User: The target is a Rieske domain-containing protein from Bacteroidaceae.

Target sequence: MRKLFLTLLLFISVVACDDAYKSSIPDVAFELSYNVAVFPSITQPGYFVKVEKNTHGIPVGYAGIILGKSVFSQFGDNNYIAFDAACPVEASRSVSINVQEDGFGNAVCPSCGTKYALSSGGVPEGEGTEYLKRYNVTVNGSTLLVRN

Starting minibinder: SEIIRIILQRILDILDNIHKILMDLLQEVRKQKKSKKVKRIEKRIKRYIKIVQILYYITFIIKDEV

Structure prediction before any mutation:
């Protein structure tokens, strides 16, 4: 009885240690360097770009990387945020979301139509429940570094 | 005028703070066990976040033109 209780506690502890916002998008290793001195559009808050390959032609992220600057200040020192372009509803390498070129930080999945608020951490509108998979952005001068 | 621009910037700052509160609340709700009630609350908070986003963009556009 005591060992069964300890086993249940250990199992509960392992579950409780998991991140509550676990992504359906697989973790893939990548490194992306983005120079905003050369490509300055995303230094304007609300503007995002999708990047599919790094400077060596190697694919980044599971379905690409969406990179930009939130209009809201809560995203840390750099205000830059990055997402995997994979739609969490489709969960497929071949289905990447599209950034709307309106400066409002909107993105939409071309397959299921789910809209995502990029300036709000990738929150899905309507009935969607899973956020976009988010990556950290490190700022070194004019270079943004996104890695996983 | 510059006075109008300052007032509009204050409104943007208030909206930014409201957005932070809503995002923190959404994060707490997402930690809860999924249920019909929790999903309803989550959807309502997302609706408020959208309203704040719209108000922010409208206010920002007006400020930029002043």
């Amino acid at each position: 009885m005591r060992k069964l209780f300890l086993t249940l506690l250990l199992f509960i502890s392992v579950v409780a240690c998991d991140d509550a916002y676990k992504s359906s998008i697989p973790d893939v290793a990548f490194e992306l360097s983005y120079n905003v001195a050369v490509f300055p559009s995303i230094t304007q808050p609300g503007y995002f770009v999708k990047v599919e390959k790094n400077t060596h032609g190697i694919p980044v992220g599971y379905a690409g990387i969406i990179l930009g600057k939130s209009v809201f200040s809560q995203f840390g020192d750099n205000n830059y945020i990055a997402f995997d372009a994979a739609c969490p509803v489709e969960a497929s390498r071949s289905v990447s979301i599209n950034v709307q070129e309106d400066g409002f930080g909107n993105a939409v999945c071309p397959s299921c139509g789910t809209k995502y608020a990029l300036s709000s951490g990738g929150v899905p509108e309507g009935e969607g429940t899973e956020y976009l998979k988010r990556y950290n952005v490190t700022v070194n001068g004019s270079t943004l570094l996104v890695r996983n | 005028s510059e006075i109008i621009r300052i007032i509009l910037q204050r409104i943007l700052d208030i909206l930014d703070n409201i957005h932070k509160i809503l995002m923190d609340l959404l994060q707490e709700v997402r930690k809860q066990k999924k249920s019909k009630k929790v999903k309803r609350i989550e959807k309502r908070i997302k609706r408020y976040i959208k309203i704040v986003q719209i108000l922010y963009y409208i206010t920002f556009i007006i400020k930029d033109e002043v």

All structures and outcomes here are computed predictions, untested by experiment.

What is the predicted effect on binding of K to R at binder position 43?

Advisor: Neutral. K43, on helix 2, forms a salt bridge with target E127. Arginine keeps the charge but only grazes target G126 and E127, so that bridge seems dispensable. The starting design remains the incumbent.

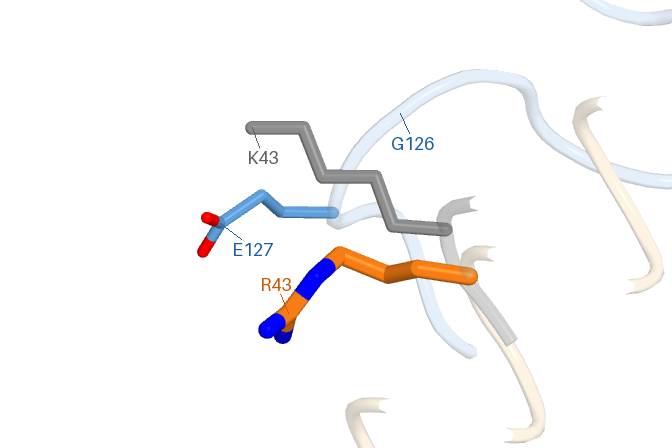
K to R at position 43, with the old side chain gray, the new one orange, and target G126 and E127 blue. Throughout, dashed lines are the polar contacts of just the one model drawn; the text follows the consensus of the predictions, so the two can differ.

User: With R to A at position 30, would the modelled complex be more or less stable?

Advisor: About equally stable, so the incumbent stays. R30, on helix 1, rests against target Y21 and Y131. Alanine reaches neither, and binder M23 and L26 lose touch with target V123, apparently at little cost.

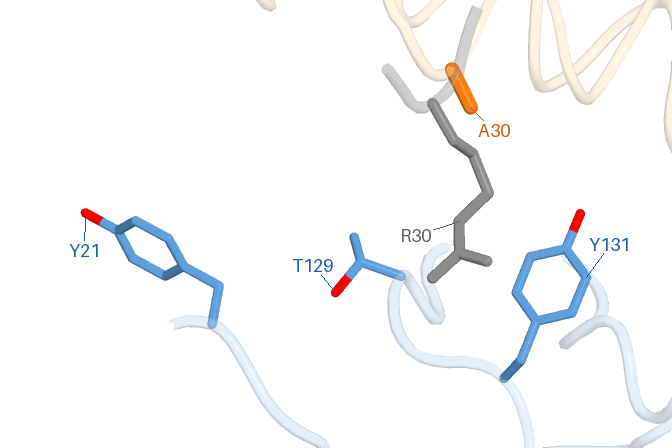
R to A at position 30, beside target Y21, T129 and Y131.

User: D to N at position 16 with Y to L at 56: gain, loss or wash?

Advisor: A large predicted loss. Binder D16 hydrogen-bonds to target S73, binder Y56 bonds to the backbone of target V71, and both lean on target F72. The mutant cannot be placed reliably on the target. Removing the charge or the hydroxyl-bearing ring could each be responsible.

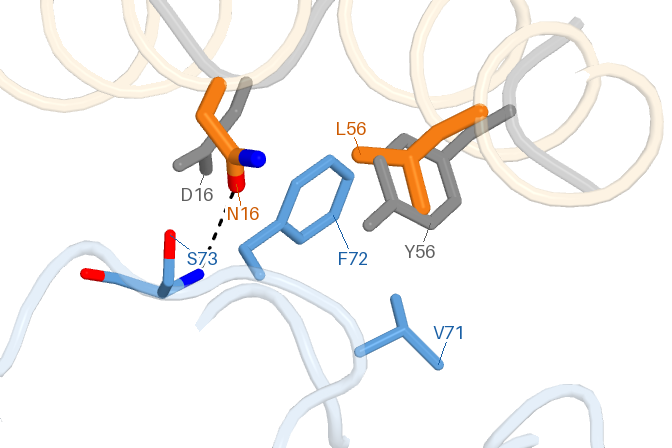
D to N at position 16 and Y to L at 56, with target V71, F72 and S73.

User: In which direction do H to Y at position 19, K to Y at 43 and Y to S at 57 push binding?

Advisor: Sharply downward, in the prediction. In the incumbent, H19 hydrogen-bonds to target Q74 and S120, K43 pairs with target E127, and Y57 lies against target V71 and F104. No trustworthy arrangement emerges for this design, so contacts cannot show which mutation hurts.

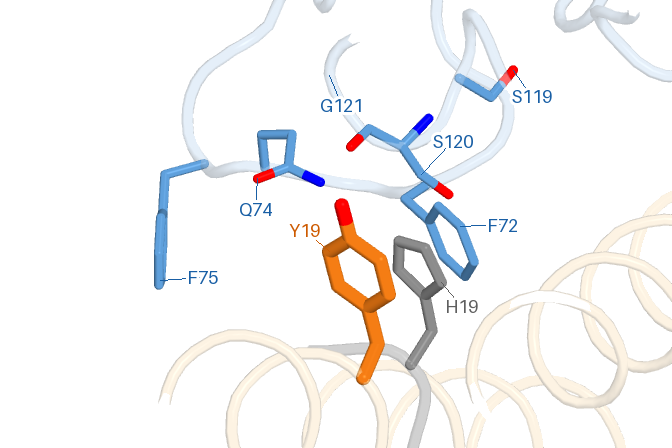
H to Y at position 19, among target F72, Q74 and S120.

User: Evaluate the effect on affinity of K to H at position 46 with Y to I at 56.

Advisor: Predicted affinity decreases. Binder K46 hydrogen-bonds to the backbone of target P124, G126 and G128, a job suited to a long, flexible amine. Histidine is shorter, and isoleucine lacks tyrosine's hydroxyl. Either might matter, but the mutant's placement is uncertain.

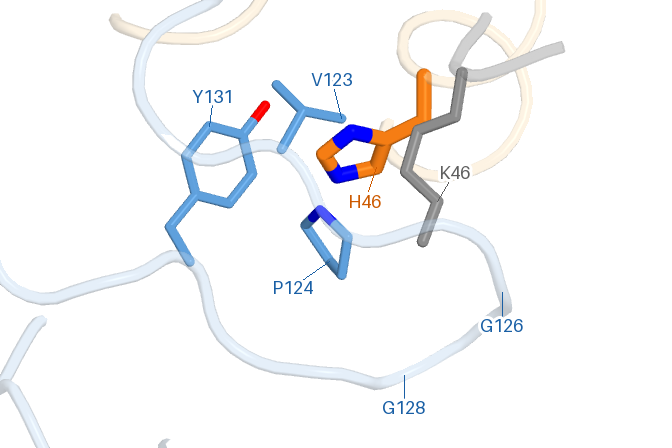
K to H at position 46, near target V123, P124, G126 and G128.

User: Is K to L at position 43, K to A at 46 and Y to W at 57 an upgrade over the incumbent?

Advisor: No, it is predicted to be a major downgrade. The model settles on no clear binding mode. Leucine and alanine cannot replace the lysines' polar bonds to the target loop around E127, and tryptophan may fit poorly beside target F104, but these effects are not separated.

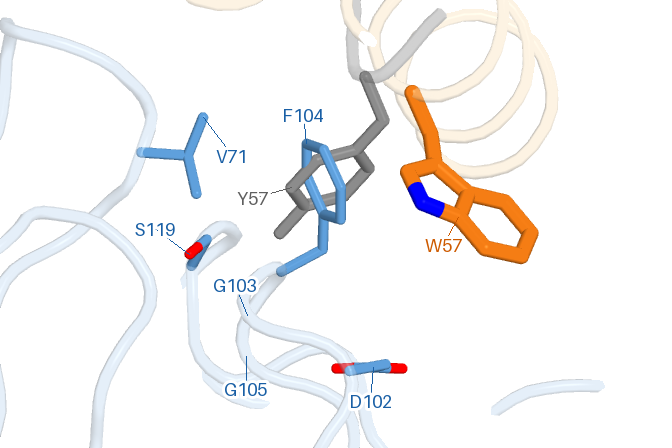
Y to W at position 57, with target V71, F104 and G105.

User: How do H to Y at position 19, K to R at 43 and K to W at 46 affect predicted binding?

Advisor: Very negatively. The new contacts are too uncertain to read. Since R43 alone is neutral, suspicion falls on the bulky rings replacing binder H19 and K46, both hydrogen-bonding residues in the incumbent.

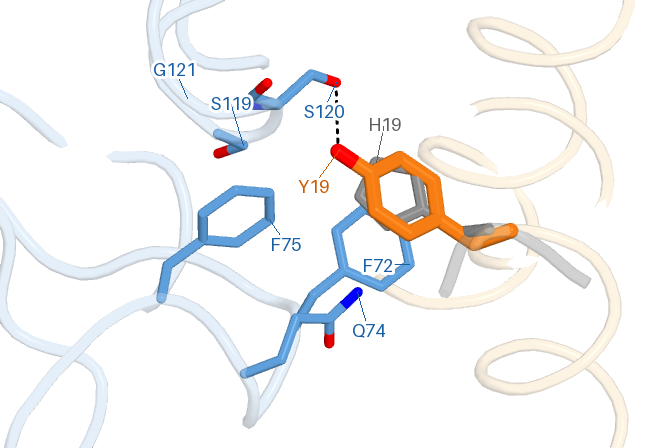
H to Y at position 19, beside target F72, Q74, F75 and S120.

User: If K to S at position 20 went in, would the complex be more or less stable?

Advisor: About equally stable, as modelled. Binder K20 lies along target Q74, which serine only brushes. Binder D24 picks up a hydrogen bond to that glutamine, perhaps compensating. The starting design is still the incumbent.

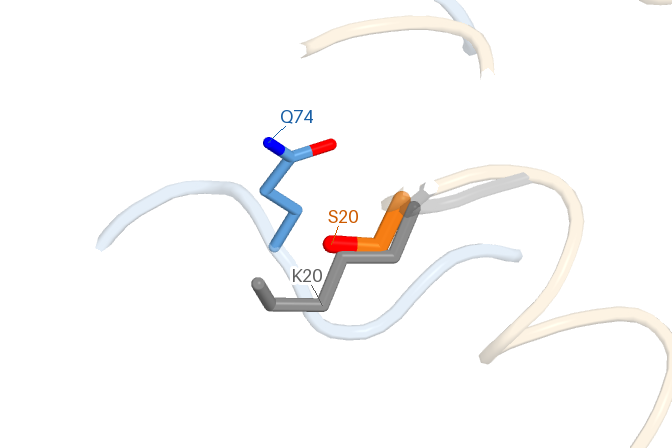
K to S at position 20, next to target Q74.

User: Quick check on Q to A at position 27, Q to R at 53 and I to R at 61: gain, loss or wash?

Advisor: A predicted gain, making this the incumbent. Binder Q53 touches target F72 and hydrogen-bonds to S120. Arginine keeps F72, reaches target F104 and A117, hydrogen-bonds to N106 and the F104 backbone, and forms a salt bridge with E125. Binder A27 and R61 make no lasting contact, so R53 is a plausible contributor, though it is not isolated.

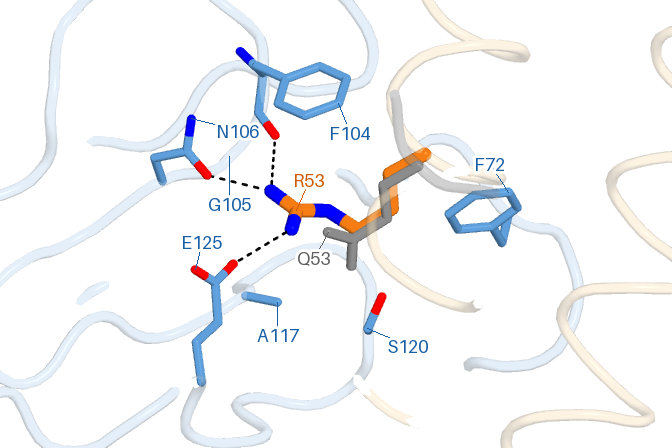
Q to R at position 53, among target F72, F104, N106 and E125.

User: Which way does R to T at position 53 push binding?

Advisor: Upward, by prediction, and T53 joins the incumbent. Of arginine's target partners, threonine retains only F72. Meanwhile, binder Y57 gains contact with target G46 and G103, and binder D16 with target S73. A compact side chain may let its neighbors settle closer, outweighing the lost polar bonds.

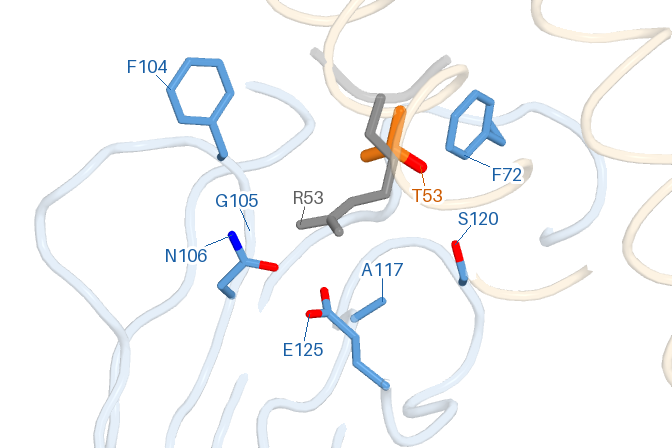
R to T at position 53, with target F72, F104, N106 and E125.

User: What happens to affinity with H to V at position 19 and K to Y at 50?

Advisor: Computed affinity falls. Valine still touches target F72 but cannot make histidine's hydrogen bonds to target Q74 and S120. Tyrosine stays against target E125 without lysine's salt bridge. Both mutations give up polar interactions, and either could account for the drop.

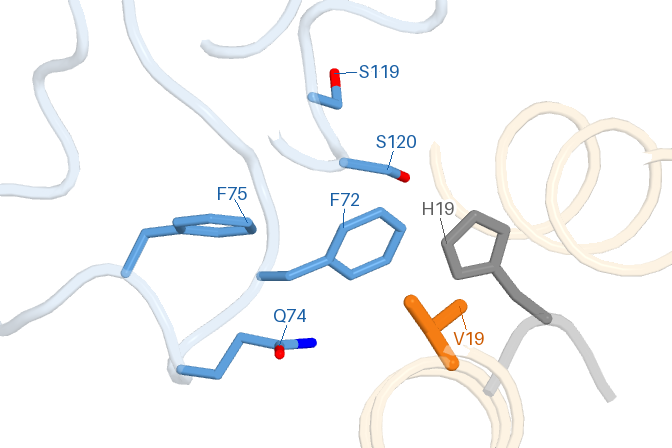
H to V at position 19, near target F72, Q74 and S120.

User: Does K to G at position 46 with Y to D at 56 improve on the incumbent?

Advisor: No, predicted binding is far worse. Glycine loses lysine's hold on the target backbone, and binder K43 loses its salt bridge to target E127. Aspartate still meets target V71 and F72, but drops the backbone hydrogen bond and puts a charge against hydrophobic groups. Both mutations may contribute.

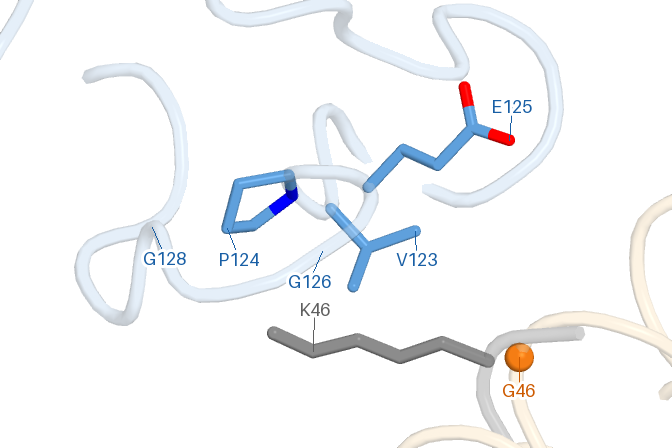
K to G at position 46, beside target P124, G126 and G128.

User: What is the expected effect on binding of K to R at position 43 with Y to L at 57?

Advisor: Positive. This design becomes the incumbent. Arginine preserves the salt bridge to target E127. Leucine gives up tyrosine's hydrogen bonds to target G46, G105 and S119 and nestles against P45, G46 and F104, while binder M23 and L26 gain contact with target V123. R43 is neutral in the starting design, which suggests that leucine's hydrophobic fit helps, although the background now differs.

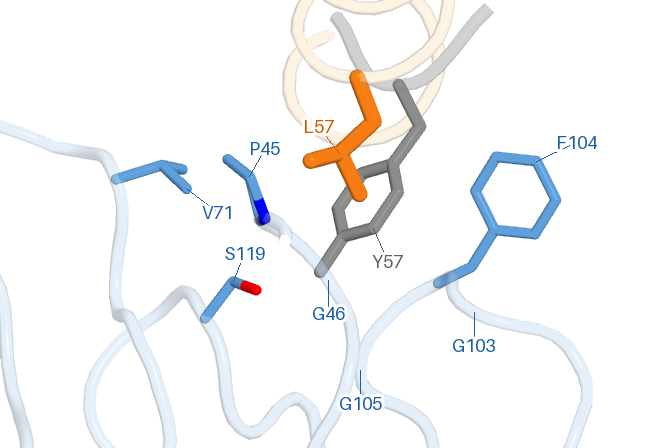
Y to L at position 57, among target P45, G46 and F104.

User: Would H to M at position 19 and L to I at 57 make the complex more or less stable?

Advisor: Less stable, in the model. Methionine touches target F72 and bonds to Q74 through its own backbone, but loses target S120. Isoleucine, branching nearer the backbone, keeps target F104 but misses P45 and G46. Either loss could matter.

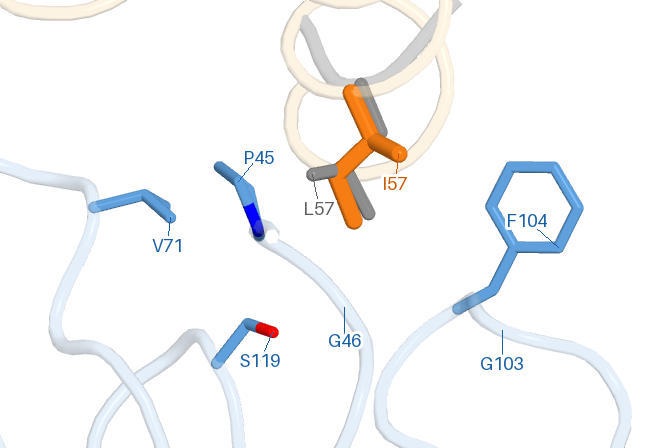
L to I at position 57, with target P45, G46 and F104.

User: E to K at position 42, L to I at 57 and F to M at 60: gain, loss or wash?

Advisor: A predicted wash, so the incumbent stays. Binder E42 only skims target G128, and lysine finds no regular partner. Methionine replaces phenylalanine against target P45, while isoleucine trades target P45 and G46 for V71, keeping F104. Tolerance of I57 here hints that M19 is the previous design's problem, unless the other mutations compensate.

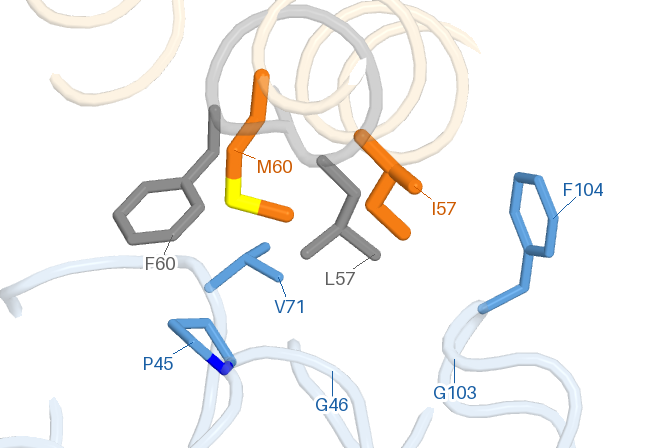
L to I at position 57 and F to M at 60, near target P45, V71 and F104.

User: Where do L to F at position 15, H to Y at 19 and I to F at 54 take binding?

Advisor: Steeply downward, as predicted. Binder position 15 still hardly reaches target F72, and position 54 still meets target F104. Y19 presses against target F72, Q74, F75 and S120 without histidine's hydrogen bonds, and binder M23 loses target Q74 and S120. Crowding by tyrosine would fit the other Y19 designs, but none isolates it.

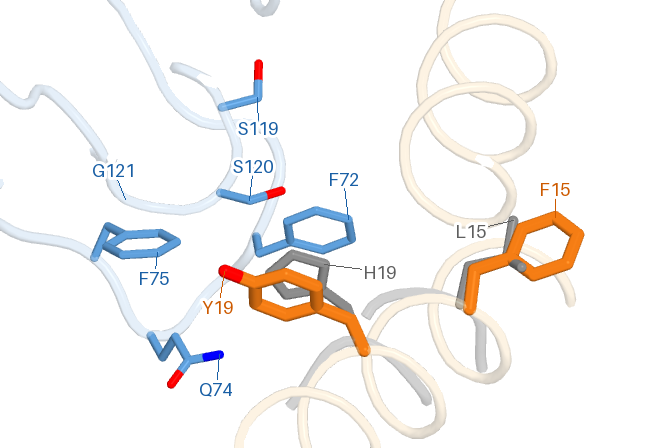
H to Y at position 19 and L to F at 15, beside target F72, Q74 and S120.

User: Which design is best overall?

Advisor: The incumbent, which is predicted to bind far better than the start. It carries Q to A at position 27, K to R at 43, Q to T at 53, Y to L at 57 and I to R at 61, and its interface is modelled with confidence.

Final sequence: SEIIRIILQRILDILDNIHKILMDLLAEVRKQKKSKKVKRIERRIKRYIKIVTILYLITFRIKDEV

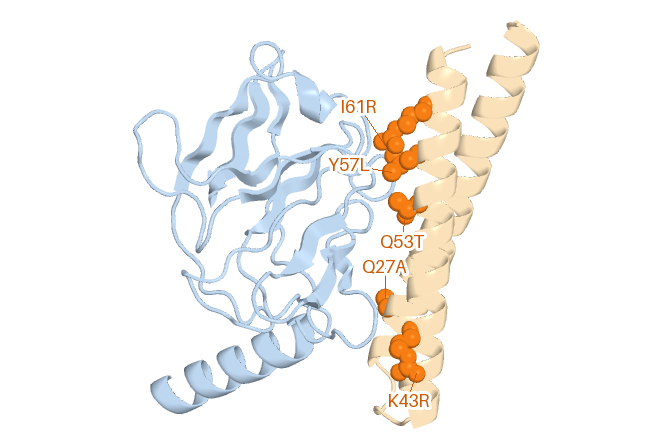
The final complex, with the target pale blue, the binder pale orange and side chains that differ from the start as orange spheres.

User: What does this target want from a binder?

Advisor: The predictions favor two helices that offer the target's loops both hydrogen bonds and hydrophobic packing. Around target F72, that means binder D16, H19 and Y56, which flank the ring while bonding to nearby residues, plus a compact threonine at 53. Along target V123 to G128, they favor hydrophobic M23 and L26 and positive side chains on the binder: K46 for the loop backbone, K50 for target E125, and arginine or lysine at 43 for target E127. Near target P45 and F104, they favor an aliphatic residue at binder position 57, supported by I54, I58 and F60.

Binder positions 20 and 30 appear to tolerate small side chains. The predictions argue against replacing H19, K46 or Y56: every design that does so fares worse, though always with other mutations alongside.